# Shaping a nanobody against a Lactobacillus DUF4160 protein

A methionine stands at the very tip of our target's chain, its flexible, oily side chain available to a binding partner. The target is a DUF4160 domain-containing protein from Lactobacillus, and the binder is a nanobody of 122 residues.

Target sequence: MPNYFRFKNFVLYFYAGDGIEPIHVHITEGRPSKASVKLWLLEDGTCKLAYNRTDISDKELKKLEKFIELNIYRTKL

Starting nanobody: QVQLQESGGGLVQAGGSLRLSCAASGTGYRILNMGWYRQAPGKEREFVATIDLFGGTNYADSVKGRFTISRDNAKNTVYLQMNSLKPEDTAVYYCAVFALRRGPGLGFNYYWGQGTQVTVSS

Predicted starting complex, target first:
């Protein structure tokens, strides 16, 4: 069972907390890449940027954070 | 936590068709990826098909062109349309999901159904 899905030209990978790291998401653009965006997922339904090792702009990152908050955290459709 | 209920299994002749369904339910969960796995007697459980939240699919080579996975997000239900069935498709078919628990206890987990028997006779 995959822990990822595709959205536009992005791939979002979801990782459970393991006692070392909290629950988080990696975002890659296009093909799988070692360079990614990392976002912490918070219990209040928001994301917090850990780092951006891609060419994705801050403006586009904020759109991706809102997408996750609205579409992953929303009540069952 | 997440309850999975499979249906649609049964006995069918080779060349026939079946449609499996699996409904997922669980308060406070967001169902992300859904899929089907199968296990024949004496063999390890194997991947059949997966579908992501936005309809992206992946299939095992042995079922490509014969099986179609789909989902209804309003019902949190995944389907497997199985066409051109062969005796080697005989197995217990398991529904599986990847889900997010929201709020307190935030986390991702995998959940499995109890399975439904598919038997393809020659």
């Amino acid at each position: 069972m995959p822990n990822y899905f595709r959205f536009k030209n992005f791939v979002l990978y979801f990782y459970a907390g393991d006692g070392i790291e909290p629950i988080h998401v990696h975002i890659t653009e296009g093909r799988p890449s070692k360079a990614s965006v990392k976002l912490w997922l918070l219990e209040d339904g928001t994301c917090k940027l850990a780092y951006n090792r891609t060419d994705i702009s801050d403006k586009e990152l904020k759109k991706l954070e809102k997408f996750i908050e609205l579409n992953i955290y929303r009540t069952k459709l | 936590q997440v309850q999975l209920q499979e249906s649609g299994g049964g006995l069918v002749q080779a060349g026939g068709s079946l449609r499996l369904s699996c409904a997922a339910s669980g308060t406070g969960y967001r169902i992300l990826n859904m899929g089907w796995y199968r296990q024949a007697p004496g063999k390890e459980r194997e991947f059949v098909a997966t579908i992501d939240l936005f309809g992206g699919t992946n299939y095992a080579d042995s079922v490509k062109g014969r099986f179609t996975i789909s989902r209804d997000n309003a019902k949190n239900t995944v389907y497997l349309q199985m066409n051109s069935l062969k005796p080697e498709d005989t197995a217990v078919y398991y529904c599986a999901v990847f889900a997010l628990r929201r709020g307190p206890g935030l986390g991702f987990n995998y959940y499995w159904g109890q399975g439904t028997q598919v038997t393809v006779s020659s």

All structures and outcomes here are computed predictions, and none is measured. Numbering runs sequentially along each chain, without an antibody scheme.

At the start, the binder's Tyr37, Thr50, Phe98 and Tyr110 gather around the target's Met1. Its longest binding loop, CDR3, extends to the target's Ile23 and Leu41. Each trial mutates the best design so far, the incumbent.

## Trial 1

What are Asn58Asp and Gly107Ser likely to do to binding? Probably very little, so the incumbent stays. Binder position 58, in CDR2, has no lasting target contact either way. In CDR3, serine grazes the target's Ile23 just as glycine does. The binder's Gly105 gains a backbone hydrogen bond to the target's Glu43, without evident benefit.

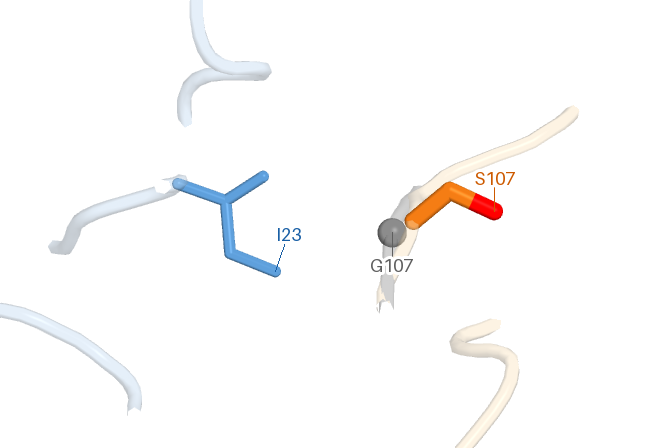
Gly107Ser beside target Ile23, with the old side chain gray, the new one orange and target residues blue. In every panel, a dashed line is a polar contact in that particular model; some don't hold up in repeat predictions, and the text doesn't count them.

## Trial 2

Does the Gly35Val, Gly105Pro variant retain less predicted affinity than the incumbent? Yes, it retains less and is dropped. Gly35 in CDR1 brushes the target's Met1, valine loses that touch, and position 105 still skims the target's Glu43. Despite new contacts elsewhere, the binder's Phe98 leaves Met1 and its Phe108 leaves the target's Tyr15. Replacing small, flexible glycines may unsettle these rings.

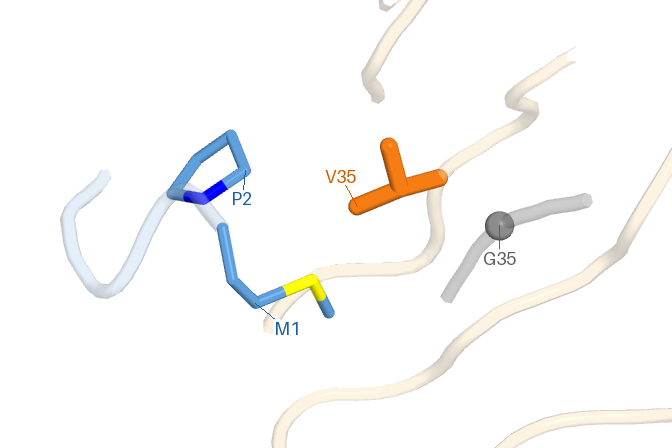
Gly35Val with target Met1 and Pro2.

## Trial 3

Is the Pro104Arg, Leu106Pro version predicted to be a better binder? No, it is on par, and the incumbent stands. Arg104 loses proline's faint touch on the target's Glu43. Pro106 stays against the target's Ile23 and Glu43 but gives up Leu41 and Leu42, so leucine's longer reach seems dispensable.

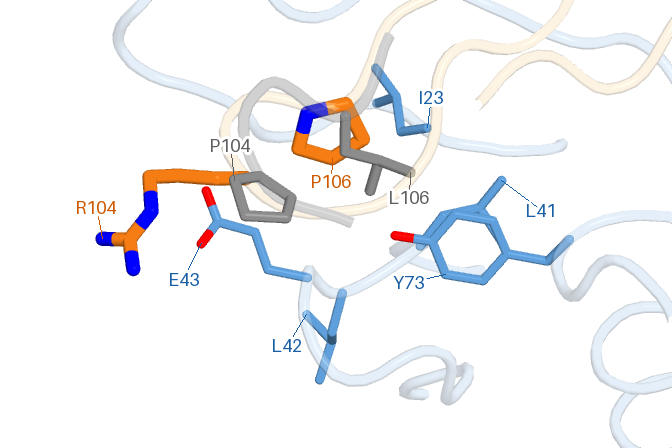
Leu106Pro and Pro104Arg with target Ile23, Leu41, Leu42 and Glu43.

## Trial 4

Is the Phe98Glu, Pro104Arg variant predicted to bind more strongly? No, it appears far weaker and is discarded. No reliable complex emerges. Since Arg104 is tolerated in trial 3, suspicion falls on Glu98, which puts a charge where a CDR3 ring lies against the target's Met1, Asn3 and Phe14.

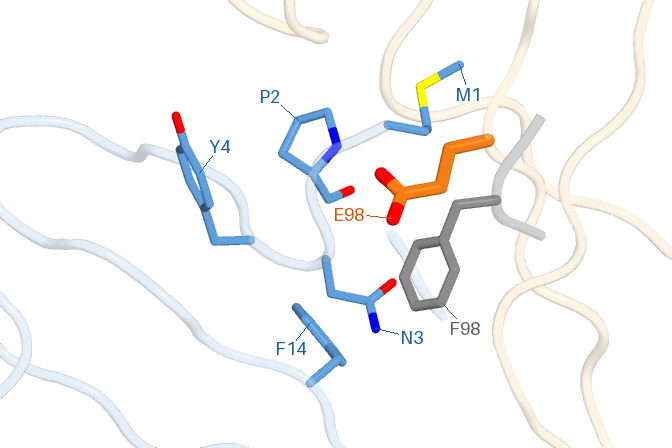
Phe98Glu with target Met1, Asn3 and Phe14.

## Trial 5

Do Gly28Ser, Phe98Val and Tyr110Ser reduce predicted binding? Yes, they reduce it, and none is kept. Position 28 in CDR1 stays clear of the target. Val98 falls short of the target's Phe14, Ser110 only grazes Met1, and the binder's Tyr37 loses its hydrogen bond to the Met1 backbone. Shrinking both rings plausibly leaves the methionine poorly enclosed.

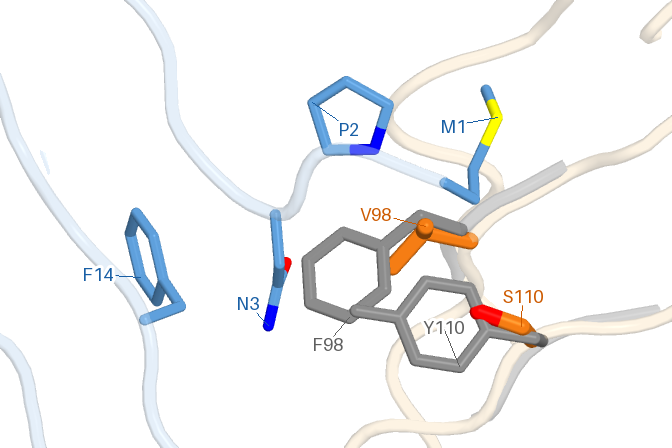
Phe98Val and Tyr110Ser with target Met1, Asn3 and Phe14.

## Trial 6

What are Phe98Trp and Arg102Tyr likely to do to binding? Probably nothing much, so the incumbent remains. Tryptophan preserves the contacts with the target's Met1, Asn3 and Phe14, suggesting that another aromatic ring can serve. Tyr102 still leans on the target's Tyr73 but lacks arginine's hydrogen bonds to the backbone of Tyr73 and Arg74.

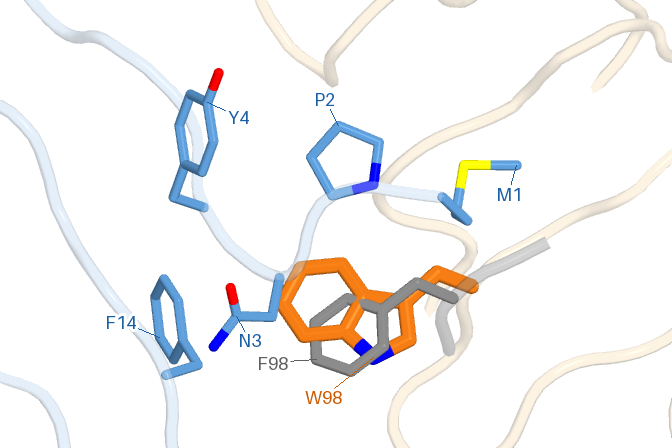
Phe98Trp with target Met1, Asn3 and Phe14.

## Trial 7

Does the Asn33Tyr, Tyr110Trp variant retain less predicted affinity? Yes, far less, and it is rejected. The complex cannot be modelled with confidence. In CDR1, Asn33's compact amide hydrogen-bonds to the backbone of the target's Pro2 and Tyr4, an arrangement tyrosine is unlikely to copy. Tryptophan may also crowd the target's Met1.

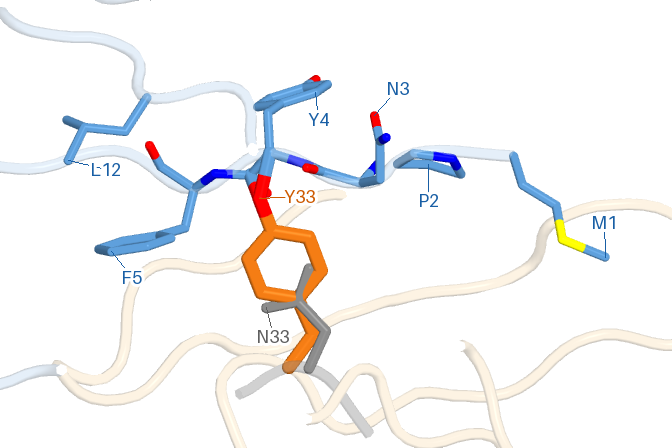
Asn33Tyr with target Pro2, Tyr4 and Phe5.

## Trial 8

Is the Val97Ile, Leu106Pro, Gly107Ser version predicted to be a better binder? Yes, and it becomes the incumbent. Ile97 brushes the target's Met1 as valine does, and positions 106 and 107 behave as in trials 3 and 1. The binder's Leu32 gains the target's Phe14, and its Gly105 bonds to Glu43. Proline and serine each appear earlier without benefit, so the combination may matter, perhaps by steadying CDR3.

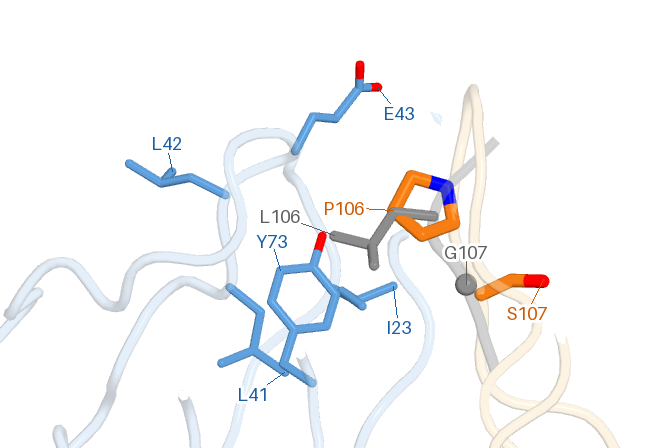
Leu106Pro and Gly107Ser with target Ile23, Leu41 and Glu43.

## Trial 9

Is the Arg30Asp, Arg102Lys variant predicted to bind more strongly? No, it appears weaker and is set aside. Asp30 in CDR1 forms a salt bridge with the target's Arg74, but loses arginine's hydrogen bond to the Asn71 backbone and its contact with Ile72. Lys102 reduces an already light contact to a graze of the target's Thr75. Pairing opposite charges does not guarantee a net gain.

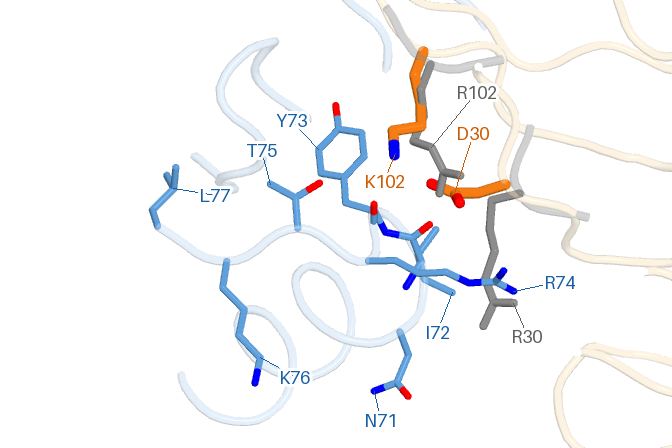
Arg30Asp and Arg102Lys with target Asn71, Ile72, Arg74 and Thr75.

## Trial 10

Do Gly35Thr and Phe108Arg reduce predicted binding? Yes, sharply, and both are dropped. The binder shifts position, and although Thr35 meets the target's Pro2, the binder's Asn33 loses its hydrogen bond there. Phe108 rests against the target's Phe14, Tyr15, Ile23 and Leu41, whereas arginine finds no lasting partner. That greasy patch probably suits a charge poorly.

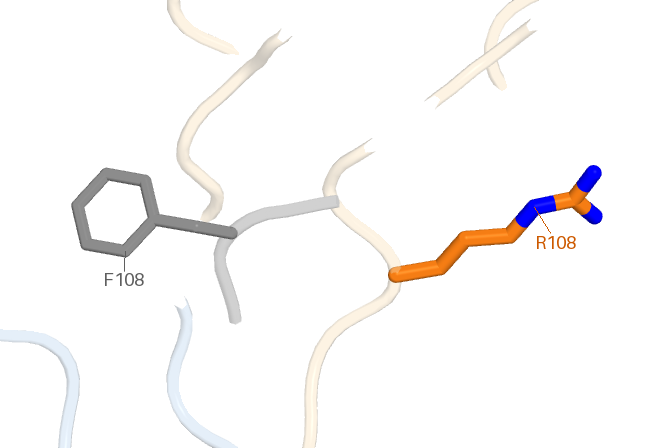
Phe108Arg, with the old binder laid onto the new pose and no target residue near enough to draw.

## Trial 11

What are Leu32His and Tyr110Trp likely to do to binding? Probably diminish it greatly, so neither is kept. There is no dependable pose to inspect. Histidine brings polarity where Leu32 meets the target's nonpolar Phe14 and Ile72. Tryptophan replaces a tyrosine that here hydrogen-bonds to the target's Met1 backbone. Trp110 also features in trial 7, though never alone.

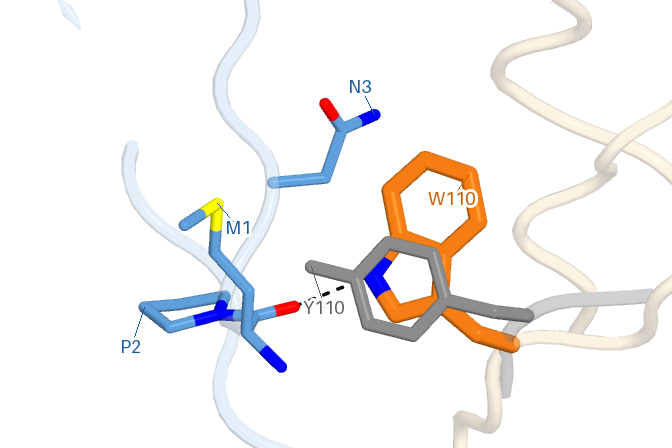
Tyr110Trp with target Met1, Pro2 and Asn3.

## Trial 12

Does the Ile97Val, Tyr110His variant retain less predicted affinity? No, it holds more and takes over as incumbent. Position 97 returns to valine, still skimming the target's Met1. His110, another polar ring, both touches Met1 and hydrogen-bonds to its backbone. The binder's Asn33 gains the target's Phe5, but its Leu32 loses contacts and its Arg30 nears the like-charged Arg74. These contacts do not clearly explain the gain.

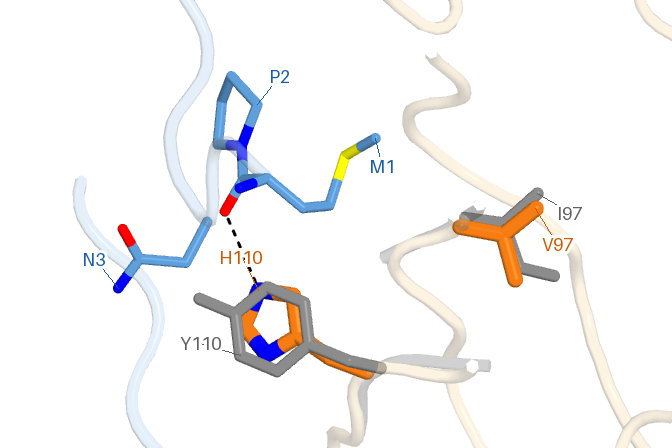
Tyr110His and Ile97Val with target Met1, Pro2 and Asn3.

## Trial 13

Is the Gly103Lys, His110Ile version predicted to be a better binder? No, it is far poorer and is discarded. Lys103 reaches the target's Glu43 but forfeits glycine's backbone hydrogen bond with Thr75. Ile110 still touches the target's Met1, yet its side chain cannot hydrogen-bond. Either loss could matter.

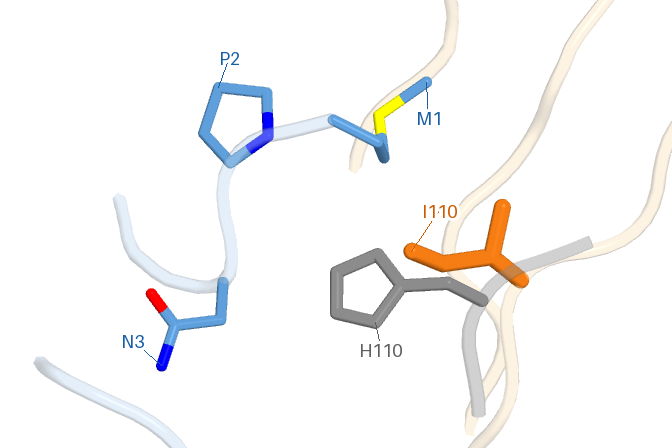
His110Ile with target Met1, Pro2 and Asn3.

## Trial 14

Is the Thr50Arg, Leu53Phe, Leu100Val variant predicted to bind more strongly? No, it appears much weaker and is rejected. No trustworthy pose results. In the incumbent, Thr50 and Leu53 of CDR2 meet the target's Pro2 and Phe5 respectively, while Leu100 meets Tyr73. A long, charged arginine may fit badly against Pro2, but the mutations cannot be separated.

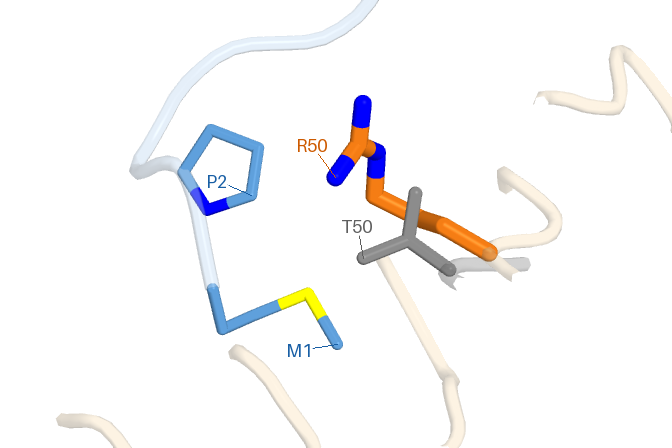
Thr50Arg with target Met1 and Pro2.

## Trial 15

Do Asn109Tyr and His110Tyr reduce predicted binding? No, they increase it, giving a new incumbent. Position 109 has no lasting target contact before or after. The restored Tyr110 lies against the target's Met1 without histidine's hydrogen bond, and the binder's Phe108 gains the target's Ala16. Tyr109 might support the loop indirectly, though the contacts leave this open.

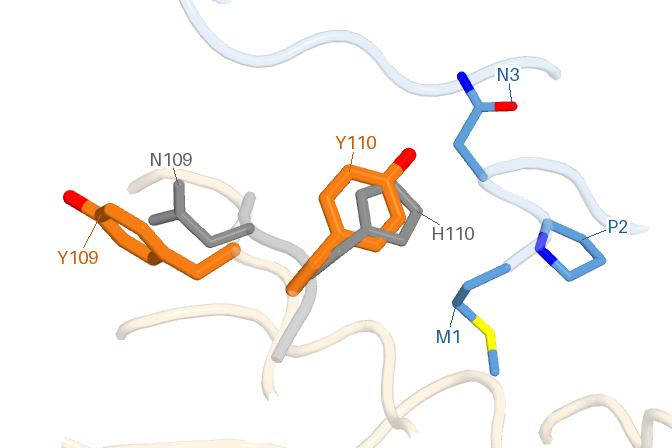
His110Tyr and Asn109Tyr with target Met1, Pro2 and Asn3.

## Trial 16

What are Asn33Leu and Asp52Leu likely to do to binding? Probably weaken it severely, so the incumbent stays. The predicted complex is too uncertain to read. Asp52 only brushes the target's Phe5 and Arg6, whereas Asn33 hydrogen-bonds to the backbone of Pro2 and Tyr4. Leucine is similar in size but cannot make those bonds, making position 33 the likelier cause.

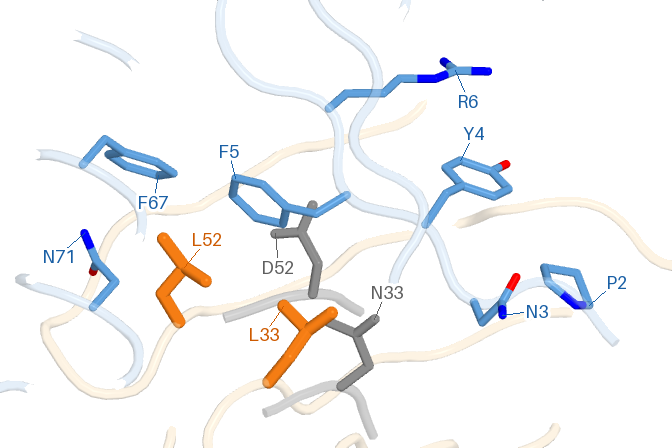
Asn33Leu and Asp52Leu with target Pro2, Tyr4, Phe5 and Arg6.

## Trial 17

Does the Gly103Ser, Tyr110Phe variant retain less predicted affinity? Yes, far less, and it is dropped. Phe110 keeps the target's Met1 and adds Asn3. Ser103, however, loses the backbone hydrogen bond with the target's Thr75, and the binder's Gly105 loses its bond to Glu43. Together with trial 13, this suggests that the loop needs glycine's flexibility, although both trials also change position 110.

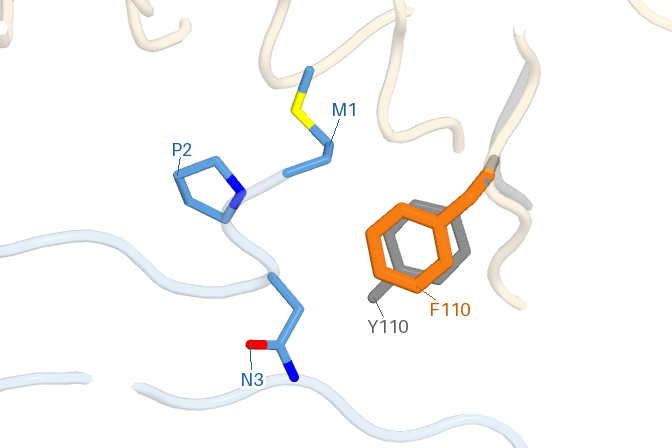
Tyr110Phe with target Met1, Pro2 and Asn3.

## What this target wants

The best design comes from trial 15 and carries Leu106Pro, Gly107Ser and Asn109Tyr. It is predicted to bind far better than the start, with a confidently modelled interface.

Final nanobody: QVQLQESGGGLVQAGGSLRLSCAASGTGYRILNMGWYRQAPGKEREFVATIDLFGGTNYADSVKGRFTISRDNAKNTVYLQMNSLKPEDTAVYYCAVFALRRGPGPSFYYYWGQGTQVTVSS

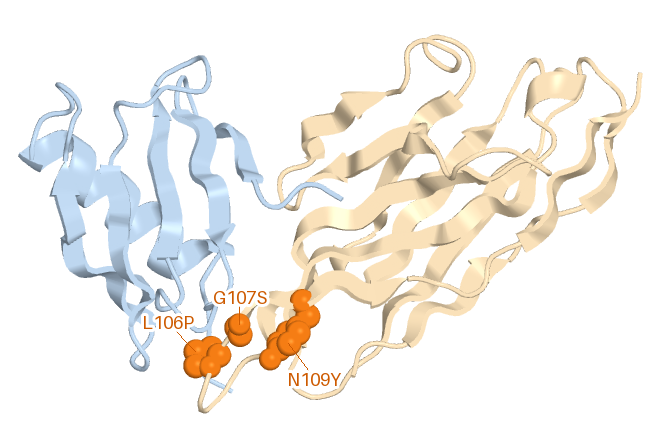
The final complex, with the target pale blue, the binder pale orange and side chains that differ from the start as orange spheres.

The predictions favor surrounding the target's Met1 with rings: the binder's Tyr37, phenylalanine or tryptophan at 98, and tyrosine or histidine at 110. They favor Asn33 for bonding to the target's nearby backbone, a compact Thr50 against Pro2, and Phe108 on the patch formed by Phe14, Ala16, Ile23 and Leu41. The binder's Leu32, Leu53 and Phe54 cover the target's Phe5, while its Arg30 bonds to the Asn71 backbone.

In CDR3, the predictions favor Gly103 and Gly105, whose backbones bond to the target's Thr75 and Glu43, together with Pro106, Ser107 and Tyr109. They disfavor charges at binder positions 50, 98 and 108, replacement of Asn33, Gly35 or Gly103, and tryptophan at 110. Because every trial combines mutations, each preference remains an inference.